# Shaping a minibinder for a DUF222 domain-containing protein

The target is a DUF222 domain-containing protein, or possibly one domain of it. The site is a largely helical surface mixing charged, polar and nonpolar side chains.

Target sequence: MSDDREKMLADHRRPEGVSDETVEAVGSVSEALEWVERARGALYNFHQMMGRADLTLGEAADALRDAGHPDEADELERNVVGRNVLEGRWTFQIVEDFDDGYWTTVRDHERRIRERLMDGRRHVFEAEMKEDRRTHGRRGHEARP

Starting binder, 87 residues: SKRNLEHLDFALELIENYIYMLYEYGGEFGPEYIPEILLESYMTEEQIEEVFALLAEANANAGDKEKLEEILEKIREIFEEAKEANQ

Predicted starting complex, target first:
């Protein structure tokens, strides 16, 4: 039980001789990657939602026709249903370009920096912040001037 | 701290959308695009493995609303445990 906790803490402890400035700087790179990863998730959702929107628009055109509005149905079918979201590209191509280019690049550089400067240890800055906050957030917090 | 909780909440939003899309479209992608890095500050490796095992199970049961709802509930429980452990 305590051995597992000690291993977890050791996996996030700064390597010997690493400065505060380095821990903070590497932590900033990892934080930037977290935002890139969050954006990547949103990009996948965007692609999936645009696919659903297109299917729903096709159904809406059918419903407009059935309700006696064939001109509006025709307009949707001609101009909107099946239309590329961006000129010349399907949204899955946007995802592929992002993954193959920007995402892979940032991810690989973050890993490389972390390997070089932190022995590949993850979340060192965050773990140290959590431990510092735990120490300050105990009963002594209300005694602060 | 507060920033970290927002990443966890956002990851759950992505998962909820993923499972909904499995129901609607039958799955275009596997769950690997769900960003594990957003979970790493909150969950043990075992919890993360369980979340992704549940996501893989969801992918295998695309179109089965009852099964997908059961799986999402289990994932939500793991997320609640993680949030409580980090408050």
């Amino acid at each position: 039980m305590s051995d597992d906790r000690e291993k977890m803490l050791a996996d996030h402890r700064r390597p010997e001789g690493v400065s505060d400035e380095t821990v903070e700087a590497v932590g900033s790179v990892s934080e930037a990657l977290e935002w890139v990863e969050r954006a990547r998730g949103a990009l996948y959702n965007f692609h999936q939602m645009m696919g659903r929107a297109d299917l729903t628009l096709g159904e809406a055109a059918d419903a407009l026709r059935d309700a006696g509005h064939p001109d509006e149905a025709d307009e949707l079918e001609r101009n909107v249903v099946g239309r590329n979201v961006l000129e010349g590209r399907w949204t899955f191509q946007i995802v592929e370009d992002f993954d193959d280019g920007y995402w892979t690049t940032v991810r690989d550089h973050e890993r490389r920096i972390r390997e070089r400067l932190m022995d590949g240890r993850r979340h060192v800055f965050e773990a140290e912040m959590k431990e510092d906050r735990r120490t300050h957030g105990r009963r002594g917090h209300e005694a602060r001037p | 701290s507060k920033r970290n909780l927002e990443h966890l909440d956002f990851a759950l939003e992505l998962i909820e959308n993923y499972i909904y899309m499995l129901y609607e479209y039958g799955g275009e992608f596997g769950p690997e695009y769900i960003p594990e890095i957003l979970l790493e500050s909150y969950m043990t490796e075992e919890q993360i493995e369980e979340v992704f095992a549940l996501l893989a199970e969801a992918n295998a049961n695309a179109g089965d609303k009852e099964k997908l709802e059961e799986i999402l509930e289990k994932i939500r429980e793991i997320f609640e445990e993680a949030k409580e452990a980090n408050q």

Nothing here is measured in a lab: all structures and outcomes are computed predictions. Each variant changes the best binder so far, called the parent.

## The first helix and the loop after it

Variant 1 changes M to F at position 21, in the first helix, and F to Y at position 29, in the following loop. The starting binder has no reliable pose from which to read contacts. Is the pair enhancing, neutral or detrimental to affinity?

Prediction: Enhancing, and this becomes the parent. F21 rests against the target's N45, Q48 and M49. Y29 lies against the target's Y44, H47 and Q48 and hydrogen-bonds to H47. A broad ring and an added hydroxyl plausibly suit this partly polar surface, though neither change can be credited alone.

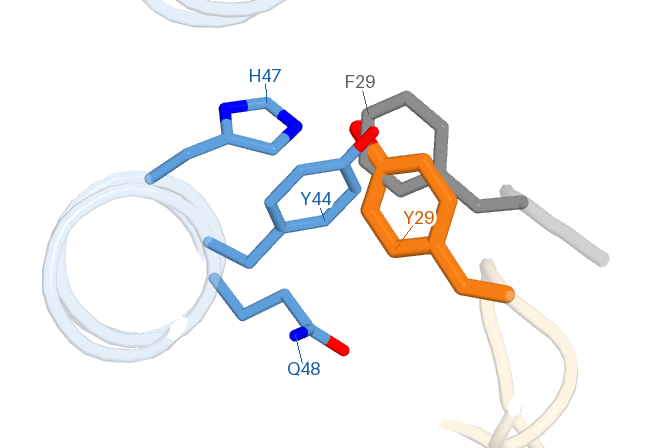
F to Y at position 29 beside the target's Y44, H47 and Q48, with the old side chain gray, the new one orange and target residues blue. Here and below, any dashes link polar atoms that lie close in one sampled model; a bond that most other predictions lack is treated as absent in the text.

Variant 2 changes L to S at position 14, where the first helix's leucine covers the target's G41. What is the expected outcome for binding?

Prediction: Likely greatly impaired, with no dependable pose. Glycine leaves room for a bulky neighbor, and small, polar serine probably cannot fill it.

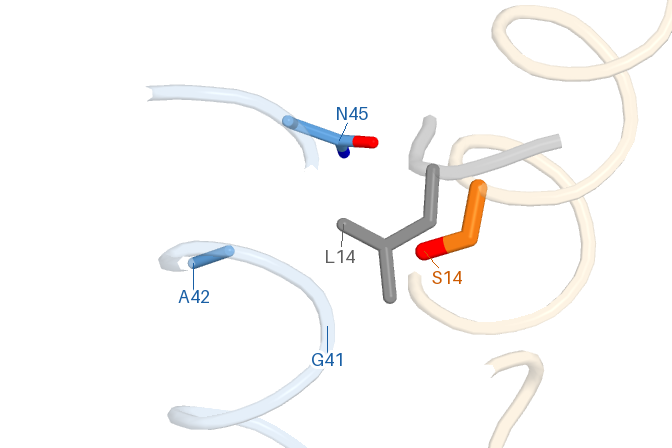
L to S at position 14, near the target's G41, A42 and N45.

Variant 3 changes F to L at position 21 and E to K at position 28. F21 meets the target's N45, Q48 and M49, while the loop's E28 touches and hydrogen-bonds to its H47. Would binding differ from the parent's?

Prediction: Yes, it would be much weaker, and the pose becomes uncertain. Leucine lacks the flat ring and lysine cannot accept a side-chain hydrogen bond, so either could be responsible.

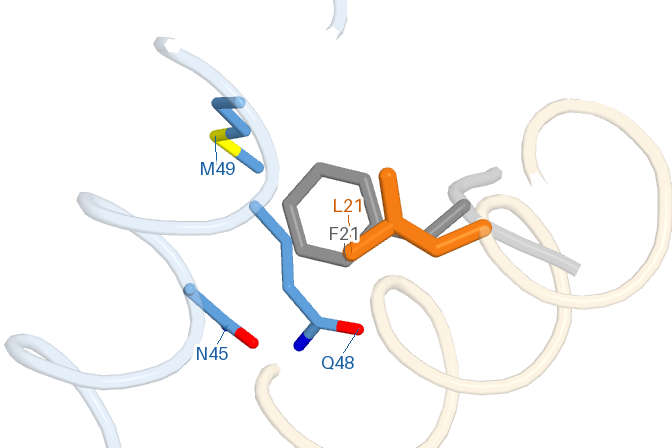
F to L at position 21, with the target's N45, Q48 and M49.

## Both helices and the target's charged patch

Variant 4 changes L to M at position 38 and S to Y at position 41, both in the second helix. L38 leans on the target's E34 and R38, and the backbone of S41 hydrogen-bonds to its K130. Does the pair tend to improve or spoil binding?

Prediction: It tends to spoil it, leaving no reliable pose. Methionine may fit less snugly, or the rigid tyrosine may crowd its surroundings.

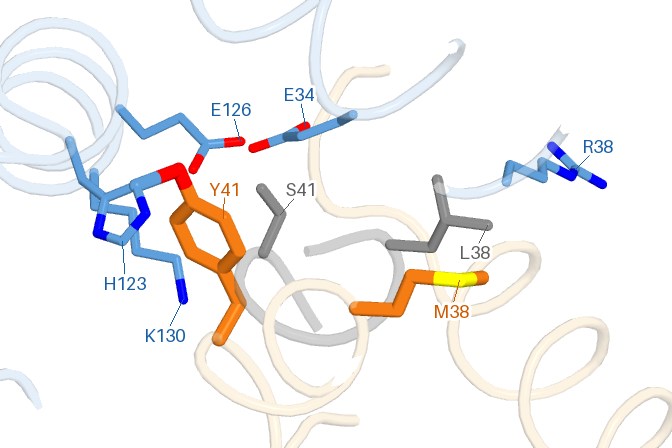
L to M at position 38 and S to Y at position 41, near the target's E34, R38, H123, E126 and K130.

Variant 5 changes N to L at position 4, early in the first helix, where asparagine makes no lasting target contact. Would it bind less well than the parent?

Prediction: No, it would bind better, and it becomes the parent. L4 only grazes the target's E34 and E126. Elsewhere, the binder's R3 gains a salt bridge to E34, and its H7 and N17 gain hydrogen bonds to the target's E34 and N45, respectively. Leucine favors helices and may help seat this one.

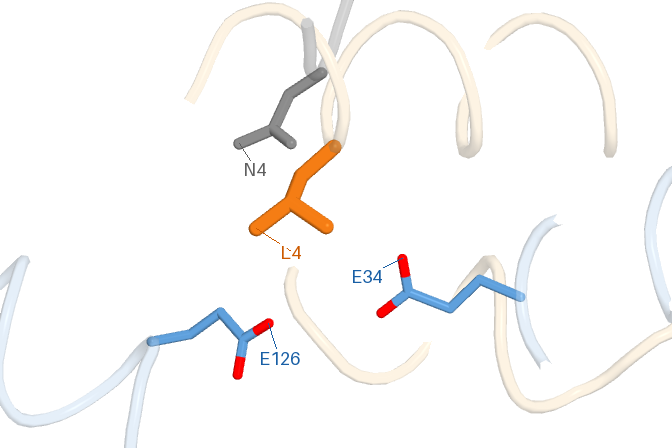
N to L at position 4, beside the target's E34 and E126.

Variant 6 changes N to G at position 17, where the first helix's asparagine touches and hydrogen-bonds to the target's N45. Is the effect on affinity enhancing, neutral or detrimental?

Prediction: Detrimental. G17 keeps no stable contact, and the binder's F21 also loses touch with N45. Both the missing side chain and glycine's tendency to loosen helices could contribute.

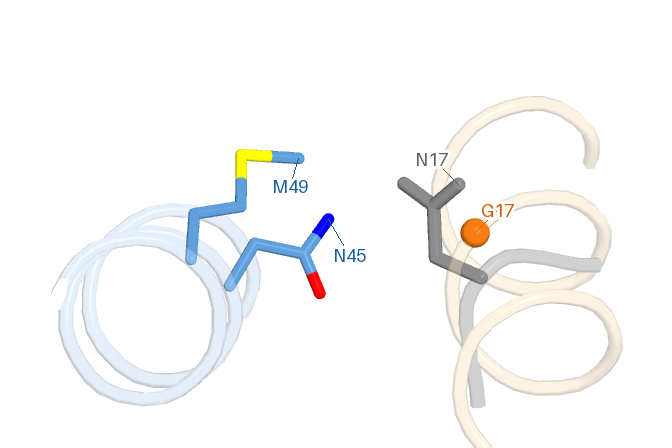
N to G at position 17, with the target's N45 and M49.

Variant 7 changes I to M at position 37, where the second helix meets the target's L33, E34 and E37. How is binding expected to compare?

Prediction: Likely improved, giving a new parent. M37 keeps those contacts and reaches the target's S30, probably because it is longer and unbranched. The gain comes even though the binder's N17 and Y33 lose hydrogen bonds to the target's N45.

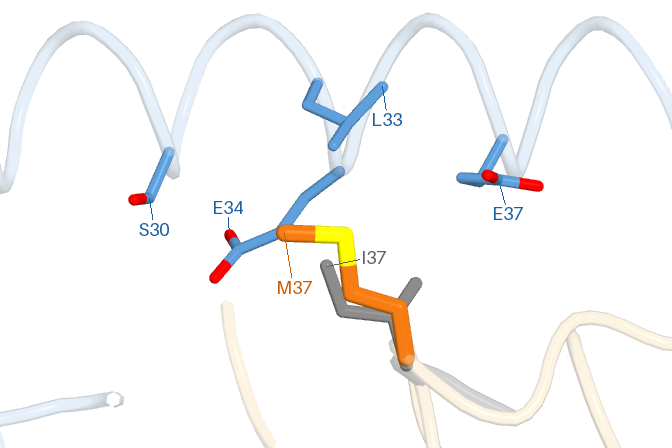
I to M at position 37, among the target's S30, L33, E34 and E37.

Variant 8 changes R to Q at position 3 and N to D at position 86. R3 touches the target's E31 and forms salt bridges with E31, E34 and E126. N86, in the fourth helix, hydrogen-bonds to the target's K130. Would it bind any differently?

Prediction: No, essentially no differently, so the parent stays. Q3 has no persistent contact, but D86 forms a salt bridge with K130. The binder's L4 now touches the target's W35, and the backbones of its L5 and S41 hydrogen-bond to the target's R38 and K130, respectively. These gains may offset the lost bridges.

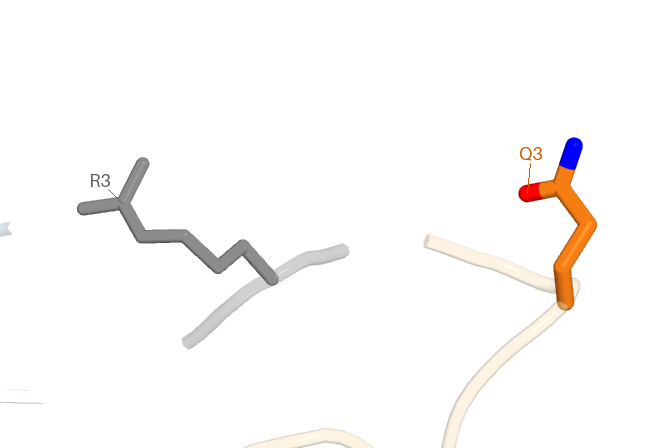
R to Q at position 3, with the old binder laid onto the new pose and no target residue near enough to draw.

## The connecting loop and its flanking helices

Variant 9 changes E to Q at position 28 and Y to F at position 33, both in the loop. E28 touches and hydrogen-bonds to the target's H47, while Y33 lies on its Y44 and hydrogen-bonds to its Q48. Does this improve or spoil binding?

Prediction: It tends to spoil it. Q28 keeps the hydrogen bond but no longer nestles against H47. F33 keeps Y44 but loses the bond to Q48, which the binder's Y29 also stops touching. The missing hydroxyl is a plausible cause, as is the lost charge.

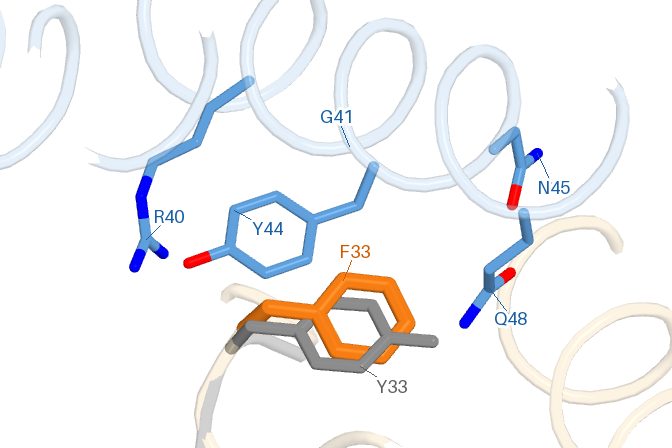
Y to F at position 33, near the target's Y44, N45 and Q48.

Variant 10 changes H to I at position 7 and P to L at position 35. H7 hydrogen-bonds to the target's E34 and R38 and presses against E34 and W35. The loop's P35 touches the target's E37. Would it bind less well?

Prediction: Yes, far less well, with no trustworthy pose. Isoleucine cannot replace histidine's hydrogen bonds, and losing proline may relax the loop. Their separate effects are unknown.

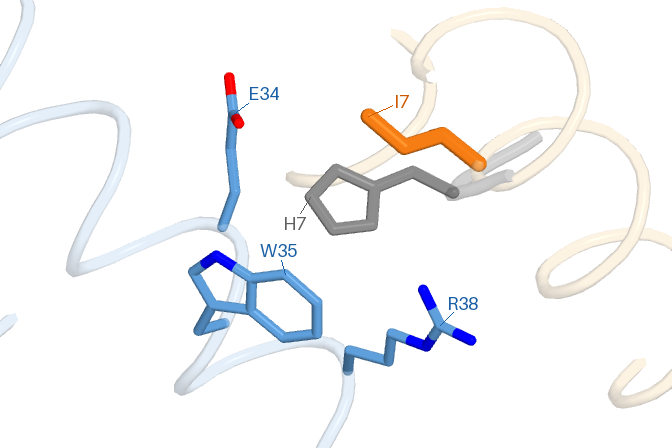
H to I at position 7, laid onto the parent's pose beside the target's E34, W35 and R38.

Variant 11 changes F to M at position 21 and M to S at position 37. In this parent, F21 touches the target's Q48, and M37 spans its S30, L33, E34 and E37. Is the pair enhancing, neutral or detrimental?

Prediction: Strongly detrimental, and no clear pose emerges. Losing a ring in one helix and a long side chain in the other probably strips packing from both.

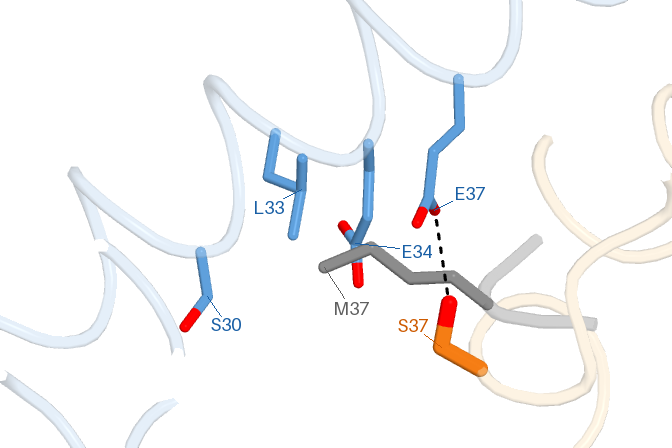
M to S at position 37, with the target's S30, L33, E34 and E37.

Variant 12 changes R to Y at position 3 and, again, M to S at position 37. R3 bridges to the target's E31, E34 and E126, and M37 covers the patch around its L33. What outcome is expected?

Prediction: Likely severely impaired. Y3 merely brushes E31, and S37 trades its packing for a hydrogen bond to the target's E37. The binder's H7 and L38 lose packing against the target's W35 and E34, respectively, and new hydrogen bonds from its Y33 and S41 do not compensate. Two large losses sharing S37 cast suspicion on it, although neither isolates it.

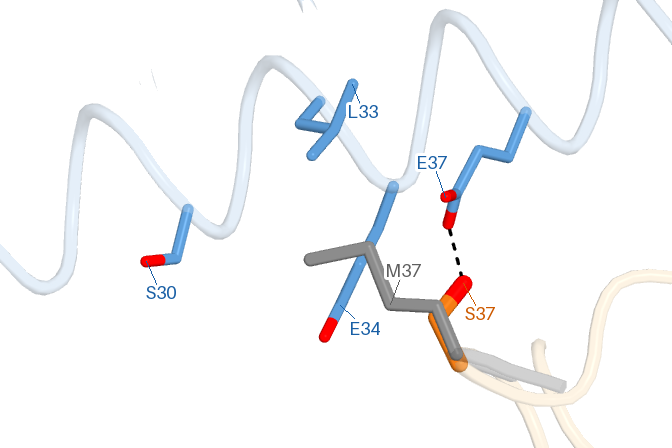
M to S at position 37 in this variant, beside the target's S30, L33, E34 and E37.

Variant 13 changes Y to W at position 20 and Y to W at position 29. Y20, in the first helix, has no consistent contact, while Y29 meets the target's Y44, H47 and Q48 and hydrogen-bonds to H47. Would binding differ?

Prediction: Yes, it would be weaker. W20 reaches the target's R52. W29 keeps Y44 and H47 and adds the target's V95, but gives up Q48 and the hydrogen bond. Extra ring surface may be a poor exchange for that polar contact, though W20 could also contribute.

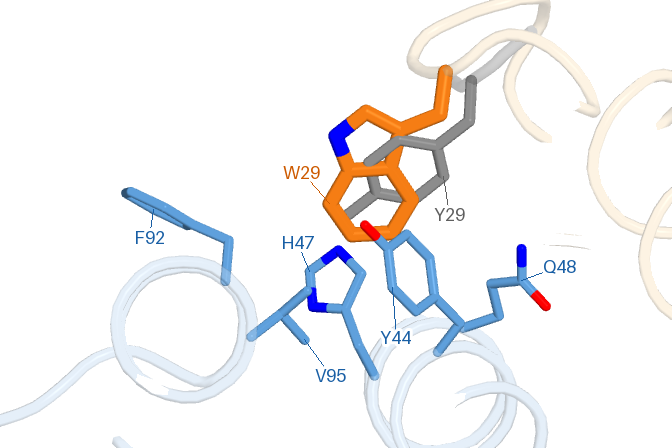
Y to W at position 29, among the target's Y44, H47, Q48, F92 and V95.

## Across the interface, from rim to center

Variant 14 changes E to D at position 24 and S to M at position 41. E24, in the first helix, forms a salt bridge with the target's R52, and S41 only skims its H123 and K130. Does the pair improve or spoil binding?

Prediction: It tends to improve it, and becomes the parent. D24 keeps the bridge, M41 settles against the target's H123, E126 and K130, and the binder's N17 regains its hydrogen bond to the target's N45. Flexible methionine may fit where variant 4's tyrosine possibly could not, but neither change is tested alone.

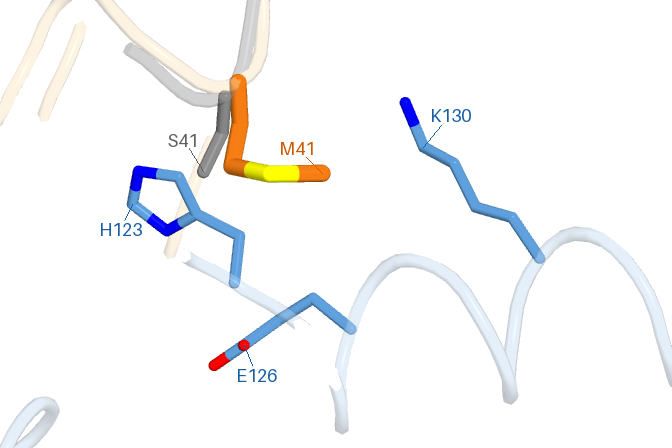
S to M at position 41, with the target's H123, E126 and K130.

Variant 15 changes L to A at position 4, where leucine now rests on the target's E126. Would it bind less well?

Prediction: Yes, much less well. A4 holds no contact, the binder's R3 loses its packing and salt bridge with the target's E31, and its H7 stops packing against the target's E34. Alanine also favors helices, so leucine's advantage over both alanine and asparagine probably involves nonpolar bulk.

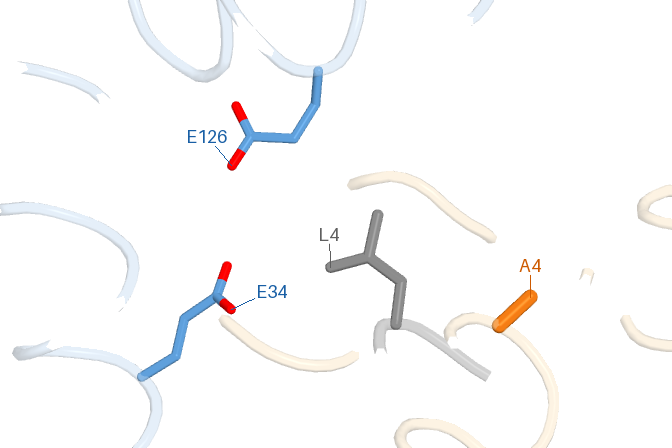
L to A at position 4, near the target's E34 and E126.

Variant 16 changes Y to L at position 29, where tyrosine touches the target's Y44, H47 and Q48 and hydrogen-bonds to H47. Is this enhancing, neutral or detrimental?

Prediction: Detrimental. L29 keeps Y44 and Q48 but loses H47, as does the binder's E28, while its Y33 gains a hydrogen bond to the target's N45. Tyrosine's hydroxyl-bearing ring seems to hold the loop against H47, consistent with the phenylalanine and tryptophan designs.

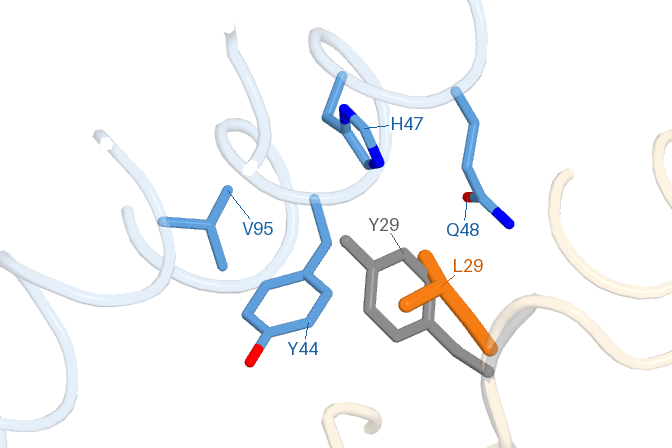
Y to L at position 29, beside the target's Y44, H47, Q48 and V95.

Variant 17 changes L to K at position 38, where leucine lies against the target's E34 and R38. How is binding expected to compare?

Prediction: Likely far worse, without a settled pose. Although lysine could pair with E34, it probably sacrifices leucine's compact fit and brings positive charge close to R38.

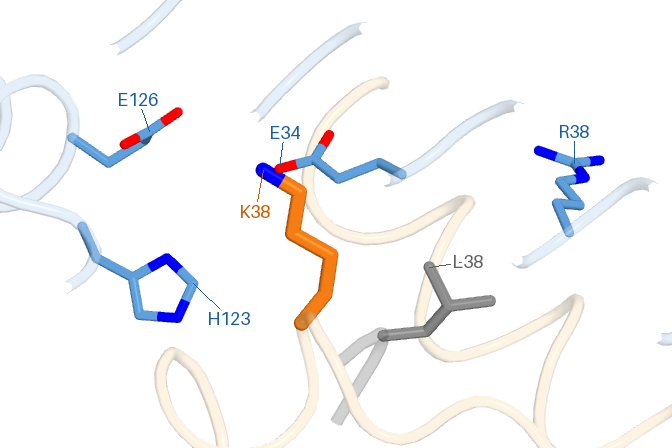
L to K at position 38, laid onto the parent's pose near the target's E34, R38, H123 and E126.

## What this target wants

The best design is variant 14, which carries forward L4, F21, D24, Y29, M37 and M41. It has a confidently modelled interface and is predicted to bind far better than the start.

Final sequence: SKRLLEHLDFALELIENYIYFLYDYGGEYGPEYIPEMLLEMYMTEEQIEEVFALLAEANANAGDKEKLEEILEKIREIFEEAKEANQ

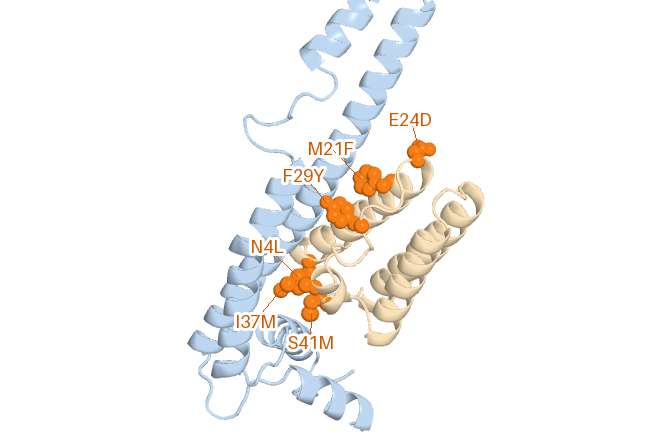
The final complex, with the target pale blue, the binder pale orange and side chains that differ from the start as orange spheres.

The predictions favor substantial nonpolar side chains on the binder's helices. Single changes support L4 by the target's E126, L14 over its G41, M37 by its S30 and L33, and L38 against its E34 and R38. Paired changes suggest F21 by the target's Q48 and M41 by its H123, E126 and K130.

They also favor well-placed polar groups, most clearly the binder's Y29 at the target's H47 and its N17 at the target's N45. With less certainty, the binder's H7, E28 and Y33 supply useful hydrogen bonds, and an acid at position 24 pairs with the target's R52. The salt bridges of the binder's R3 appear replaceable when other contacts compensate.

The predictions argue against shrinking binder positions 4, 14, 17 and probably 37, placing lysine at 38, or giving up the tyrosine at 29.